# Fitting a minibinder to the glycerol-3-phosphate regulon repressor

This site on the glycerol-3-phosphate regulon repressor from Pseudomonadota poses a mixed chemical problem. Tryptophan, methionine and leucine lie among acidic and basic side chains, so a binder must cover greasy surface without stranding charges away from water.

Target sequence: MTRYSKTQRVRRIIEMLDVNHSTTINQLAEYFTVSHMTIRRDIEELQKNGQVKVIFGGQVIKGFINESPEYKDKAQHHIAWKKEIALQAYKLLRPGEIVFMDGGTTVKQLAWLIDIPLTVITNDISTAYILNDRPNIKLLICPGELVRESRSAYCTETLRYLSEHYTDLAFIGADGFDENYGAMTTTQSKADCKWMAMSRAAKSVLLVDKSKHNVFCHYKITDLAEFSQVIVNSDSLMR

Starting 76-residue binder: SPRIPSDAQIERVLRRFIELLKKAGYDALRELDLDELFAGAESIDEKADAVLDYIEERGADKVLRLVRSFLRRVMQ

This is the structural model for those sequences.
Amino acid sequence: MTRYSKTQRVRRIIEMLDVNHSTTINQLAEYFTVSHMTIRRDIEELQKNGQVKVIFGGQVIKGFINESPEYKDKAQHHIAWKKEIALQAYKLLRPGEIVFMDGGTTVKQLAWLIDIPLTVITNDISTAYILNDRPNIKLLICPGELVRESRSAYCTETLRYLSEHYTDLAFIGADGFDENYGAMTTTQSKADCKWMAMSRAAKSVLLVDKSKHNVFCHYKITDLAEFSQVIVNSDSLMR
Amino acid sequence: SPRIPSDAQIERVLRRFIELLKKAGYDALRELDLDELFAGAESIDEKADAVLDYIEERGADKVLRLVRSFLRRVMQ
């Protein structure tokens, strides 16, 4: 059993949050074999210094993210998990359906797999590029200014276009998800467009990998229960 | 999955849909205040009717079709 000084304990708490994204006072008290009050004091000091936040429900996090990583950087991470998710999403497709494909590197992996006749509506230039030469794909591109970090449109014109189209399926990405906080993203305009697309779909499917679990963003798309299905690598949530 | 949503759940998604249509630039909805419109309504059916009546009175046929289509799906 390793005894930690206060300085060592505080440093270790930050290191644990870098890896796991969130923890609780109970978990920390068990890990360090100290009282809940000792951990509470550590956390209050860290929060006062701006190093952590205690959010509703008693979770301790480093903070909410305000920006998505650049598309190029995201595309290089967790490729195997994204391919697994894409394979599960592929099984939901039926020939002749109208499908919305959101931006993001996870949804992009599904575009590489598509080999059946579909109408695809997308706000993502990468997905559009992949599908443009595919036989039997009718491709509709959402209008609007591209958001550089996602290579997708999420502006007013995009929102209006999405409101005017009913789809059989919508595949939606997120920057973070949590069982209590729902699916989350980094701007209100992204949240609005994502919600509109899913609300105009007969079935909505959230595609997220485990690296997004318990990552917190300021803008809620909706509760996880509102999606018809949530697909995470290794598992999927059936509705 | 067959689940019957509660009136509260239907109202929440209806409010969000209307707010997003306002953001999308449908002028017929620009002045709509849902708290005021719903003040005298007790059921989700009455609230849905109130929204549809508001839109119809303003002659906004496209918006009326969008909201009817949305209500048909979420109240099913």

All structures and binding outcomes here were predicted by a model, and none was measured in an assay. The starting design, which served as the first lead, met the target mainly through helices 1 and 4. Residues numbered above 150 belong to the target, and the others named belong to the binder.

## 1. R16S

Binder R16, in helix 1, lay against target W195 and hydrogen-bonded to the I221 backbone. With serine there, predicted affinity was far lower. The model could not place this variant reliably, but serine was probably too short to supply either contact.

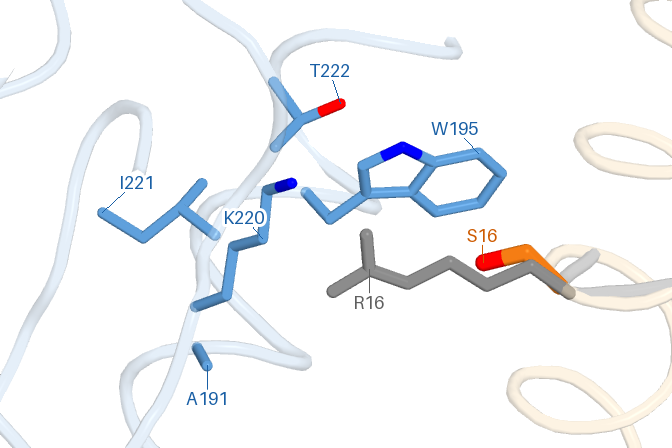
R16S overlaid on the lead's pose near W195 and I221, with the old side chain gray, the new one orange and target residues blue. Dashes in these pictures mark polar contacts in a single prediction; the text counts only contacts that most of the models share.

## 2. R3W/R73W

Loop residue R3 grazed target A225, while R73 in helix 4 rested on Y166 and hydrogen-bonded to the backbone of S199 and A201. The variant ranked lower. W3 brushed E226, and W73 leaned on A202 without those hydrogen bonds. Their loss was a plausible cause, although neither swap was tested alone.

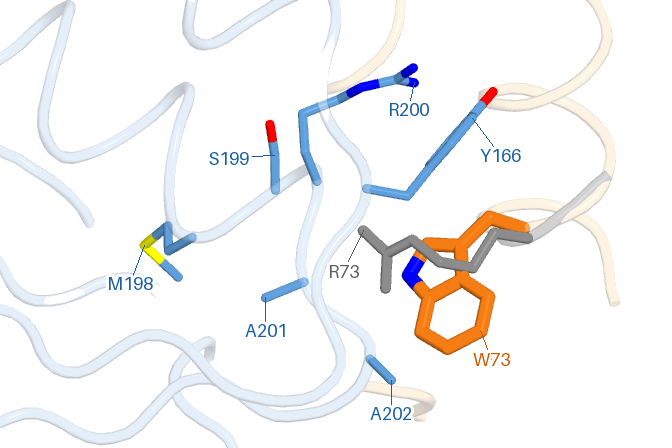
R73W beside target Y166, S199, A201 and A202.

## 3. F17R

F17, in helix 1, nestled against target W195, M196 and R200. Arginine in its place ranked far lower. It reached the same residues but brought a positive charge close to R200, and binder F70 lost contact with W195. Repulsion and the cost of burying a charge likely both contributed.

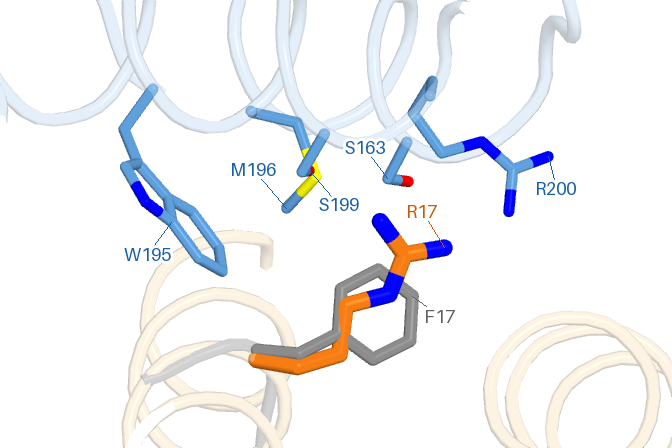
F17R among target W195, M196 and R200.

## 4. L66I

In helix 4, L66 only skimmed target S163, E164 and R200. Predicted affinity was higher with isoleucine, and this variant became the current lead. I66 made equally light contacts, so any benefit may have been indirect. Binder R73 gained packing and a backbone hydrogen bond at A202 while leaving Y166, and Y26 lost its bond to E164.

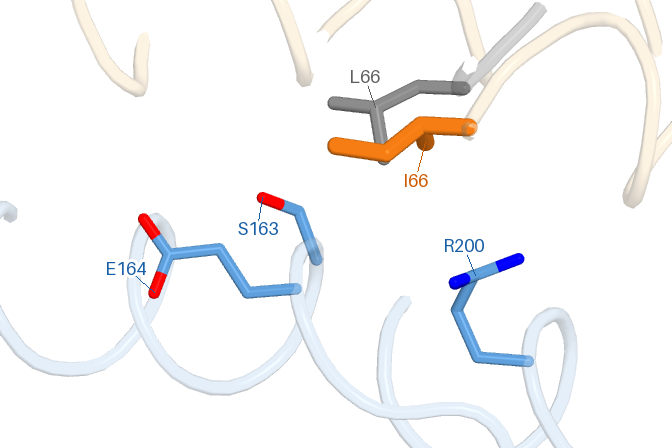
L66I near target S163, E164 and R200.

## 5. Y26E

Loop residue Y26 lay against target R160 and hydrogen-bonded to S163. The glutamate variant ranked lower than the current lead. E26 formed a salt bridge with R160 but also sat near the acidic E164. That repulsion, with the loss of tyrosine's contacts, probably outweighed the new ion pair.

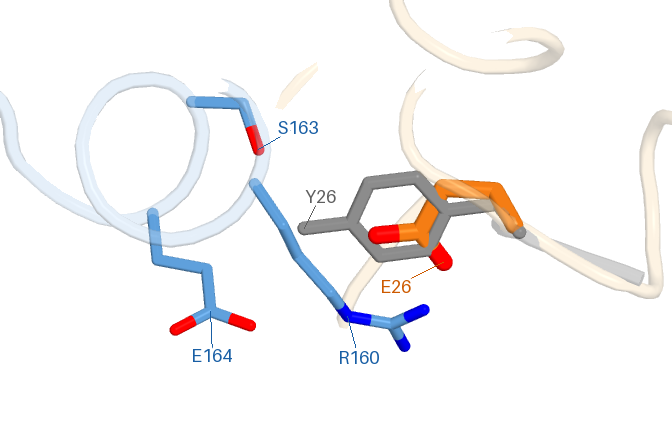
Y26E with target R160, S163 and E164.

## 6. K23W/F70L

K23 in helix 1 formed a salt bridge with target D192, and F70 in helix 4 lightly touched S199 and R200. Together the swaps lowered predicted affinity. W23 settled against T156 and L159, while L70 kept the same faint contacts. Losing the salt bridge may have mattered, but either swap could have contributed.

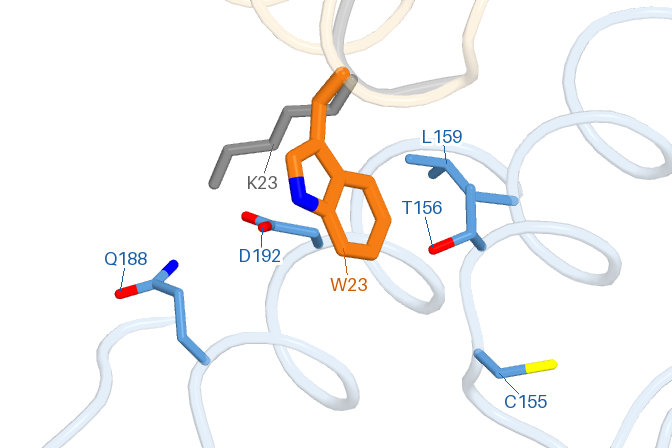
K23W near target T156, L159 and D192.

## 7. V13I

V13, in helix 1, rested on target W195. Adding one carbon left the ranking about the same, and the swap was not kept. I13 also met W195, suggesting room for either branched side chain, although binder R73 lost its contacts with A201 and A202.

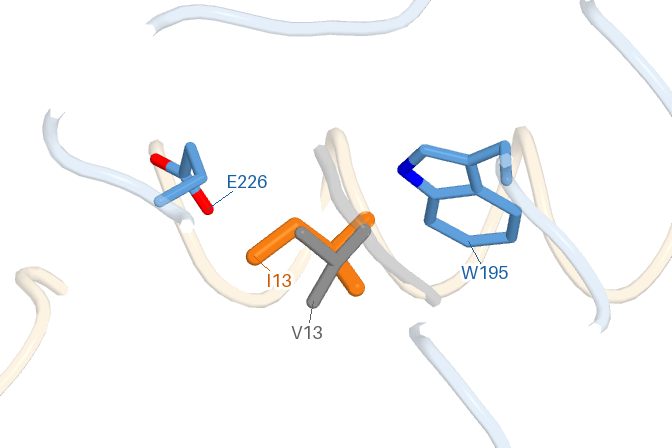
V13I beside target W195 and E226.

## 8. R3E

In the current lead, R3 hydrogen-bonded to the target's A225 backbone and touched E226. Reversing its charge left predicted affinity essentially unchanged, so arginine stayed. E3 made no lasting contact, which suggested that these loop interactions contributed little.

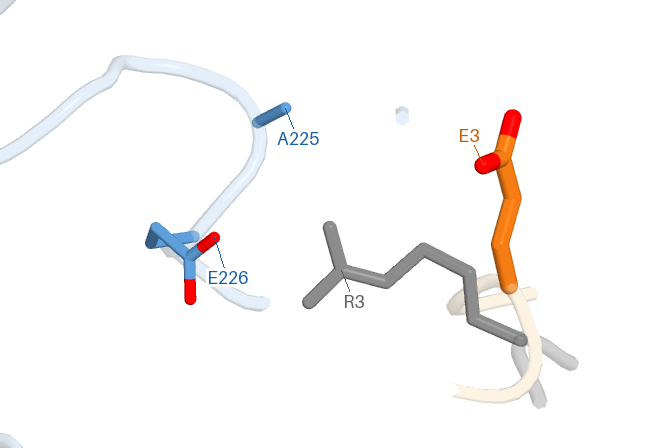
R3E near target A225 and E226.

## 9. R73K

R73 lay against target A202 and hydrogen-bonded to the backbone of A201 and A202. Lysine ranked higher and joined L66I in the current lead. K73 bonded to the backbone of M198, S199 and A201. Carbonyls at the end of a helix often lack partners, and lysine's compact ammonium group probably fitted this cluster better than arginine's flat guanidinium.

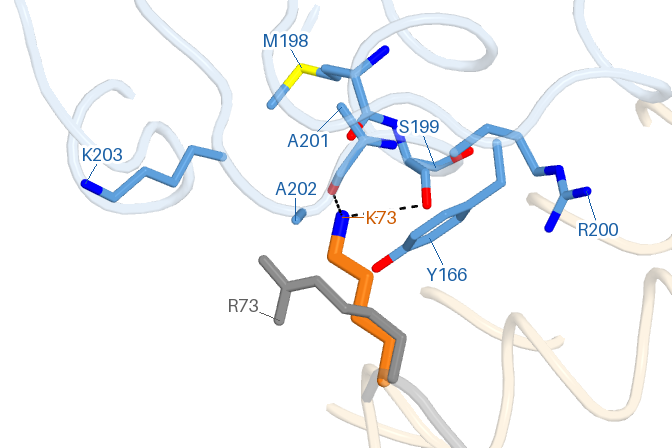
R73K with target M198, S199, A201 and A202.

## 10. R3Q/K73L

R3 now had no stable target contact, whereas K73 held the backbone of M198, S199 and A201. Predicted affinity was lower for this pair. Q3 remained free, and L73 lay against Y166 and R200 with no way to donate side-chain hydrogen bonds. Since position 3 had tolerated glutamate, K73L was the likelier cause.

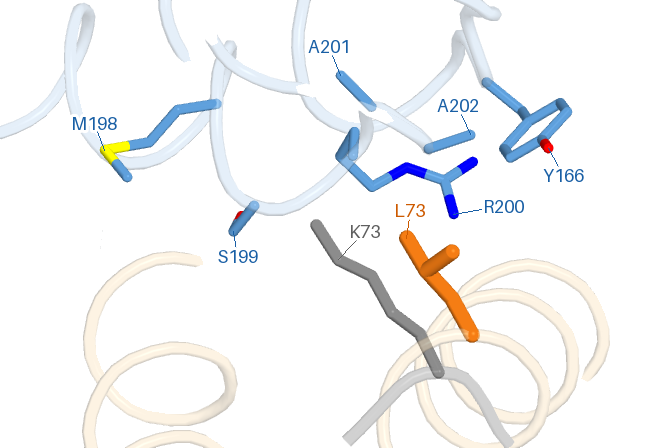
K73L beside target Y166, M198, S199 and R200.

## 11. L21V/F70V

L21 in helix 1 grazed target S163 and M196, and F70 now sat against W195 and S199. Shrinking both to valine gave a far lower ranking. V21 only brushed M196, while V70 lost W195 and skimmed S199 and R200. Poorer packing or valine's weak preference for helices, at either position, could explain the drop.

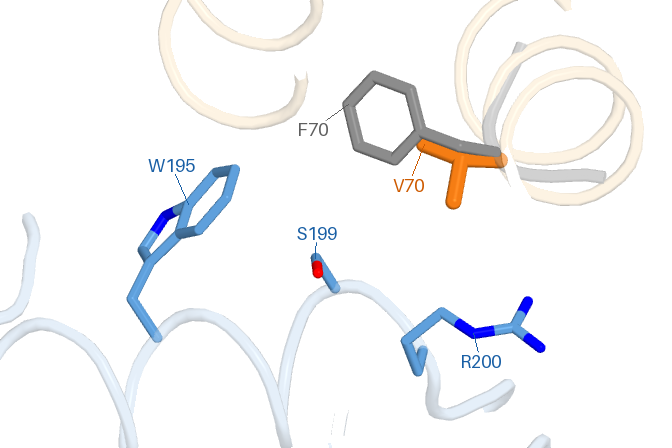
F70V near target W195, S199 and R200.

## 12. A24F/F70I

A24 in helix 1 tucked against target L159 and R160, hydrogen-bonding to R160 through its own backbone, while F70 contacted W195 and S199. This variant ranked far lower. F24 reached S163, but the backbone bonds from binder positions 24 and 25 to R160 vanished, as did Y26's bond to S163. I70 kept only S199. Crowding at 24 and losing the ring at 70 were both plausible causes.

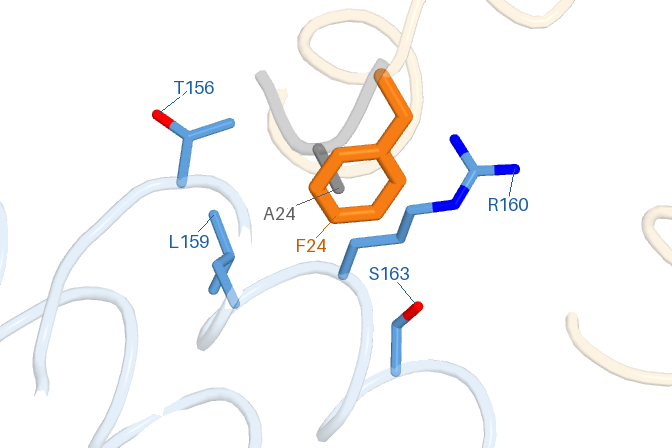
A24F against target L159, R160 and S163.

## 13. I4R/P5F

Neither I4 nor P5, in the binder's opening loop, touched the target consistently. Predicted affinity was higher with the two swaps, and both entered the current lead. R4 skimmed A225, E226 and F227, F5 found no steady partner, and binder I66 gained packing against R200. Attraction to the acidic E226 may have helped, but these contacts did not clearly explain the gain or single out either swap.

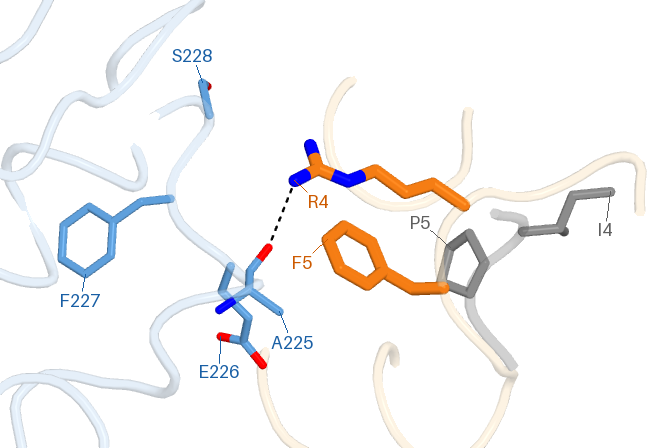
I4R/P5F near target A225, E226 and F227.

## 14. K23W

K23 touched target L159 and paired with D192. Tryptophan, this time introduced alone, made predicted affinity far lower, and no reliable pose emerged. Both variants carrying W23 thus fell behind their leads, consistent with a need for the salt bridge, though the contacts did not explain why this drop was larger.

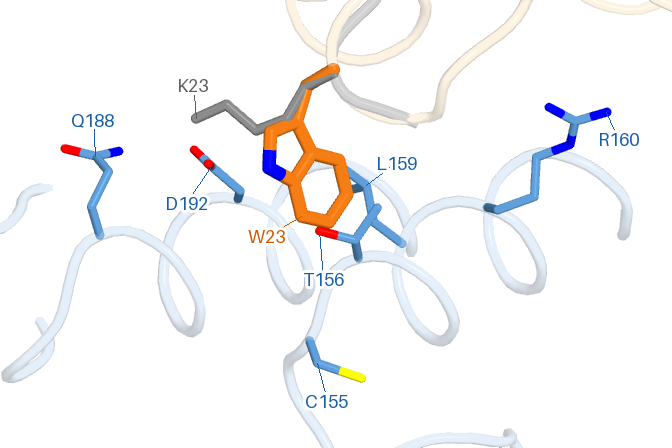
K23W overlaid on the lead's pose near target L159 and D192.

## 15. L20F/Y26E

L20 in helix 1 fitted against target D192, W195 and M196, while Y26 contacted R160 and S163. The combination ranked far lower. Its placement was too uncertain to read contacts from. Y26E had already been unfavorable alone, and phenylalanine may have added crowding, though L20F was never isolated.

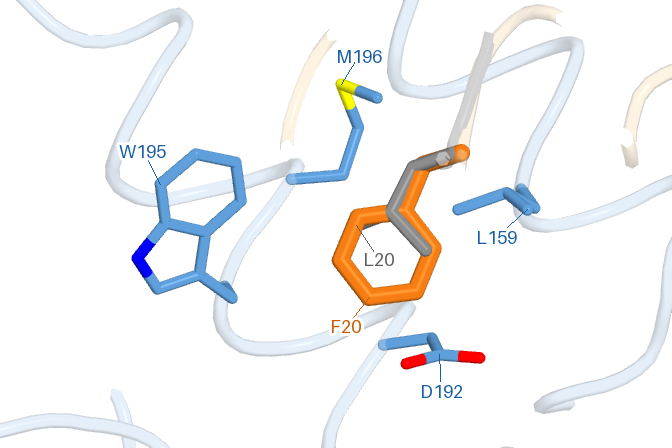
L20F overlaid on the lead's pose near target D192, W195 and M196.

## 16. I66Q

I66 leaned on target R200. With glutamine, predicted affinity was lower. Q66 hydrogen-bonded to the side chain and backbone of S163, and its own backbone bonded to R200. Polar groups must shed water to make such bonds, and these may not have repaid that cost or the lost packing.

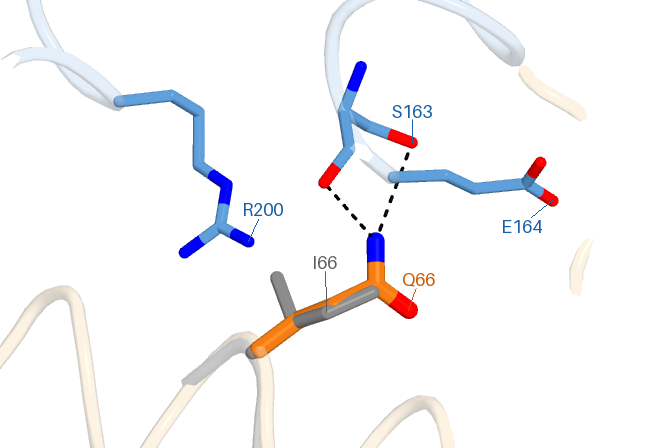
I66Q with target S163, E164 and R200.

## 17. R4K

Loop residue R4 made glancing contact with target A225, E226 and F227. Lysine ranked about level with it and was not carried forward. K4 had no persistent partner, so arginine's particular contacts were probably dispensable.

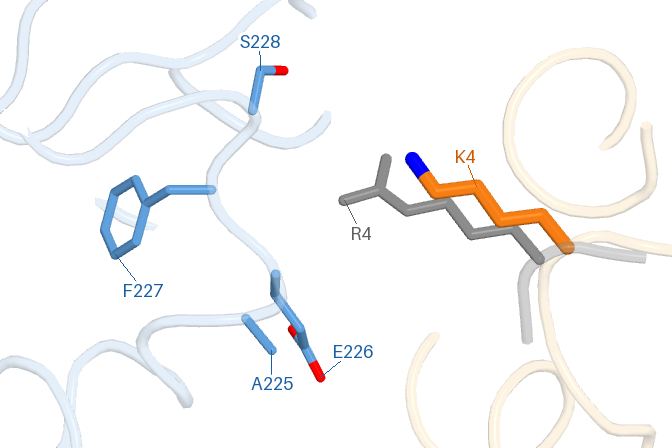
R4K near target A225, E226 and F227.

## What this target wants from a binder

The best design was variant 13, carrying I4R/P5F/L66I/R73K. It ranked far higher than the start, and its interface was predicted with confidence.

Final sequence: SPRRFSDAQIERVLRRFIELLKKAGYDALRELDLDELFAGAESIDEKADAVLDYIEERGADKVLRIVRSFLRKVMQ

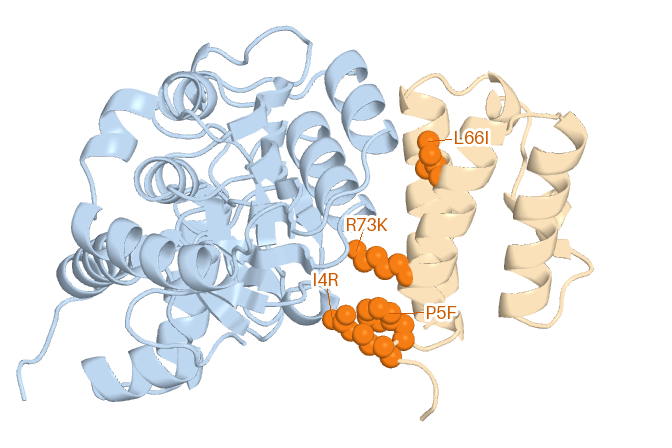
The final complex, with the target pale blue, the binder pale orange and side chains that differ from the start as orange spheres.

The predictions favored a nonpolar center over target W195 and M196, built from binder V13, F17, L20 and F70. Position 13 also accepted isoleucine. Around that center they favored long basic side chains: R16 against W195 and the I221 backbone, K23 paired with D192, and lysine at 73 for the backbone of M198, S199 and A201. Binder R12 paired with E226 but was never varied.

Near target R160 and S163, the favored arrangement kept A24 small, the backbone of A24 and G25 within bonding reach, and tyrosine at 26. Isoleucine suited position 66 better than leucine or glutamine. The opening loop did best with a basic residue at 4 alongside F5, for unclear reasons.

The predictions argued against shortening R16, putting a positive charge at 17 or an acid at 26, and replacing K23 or K73 with hydrophobic residues. Larger side chains at 20 or 24 and smaller ones at 21 or 70 also fared poorly, although that evidence came only from paired swaps.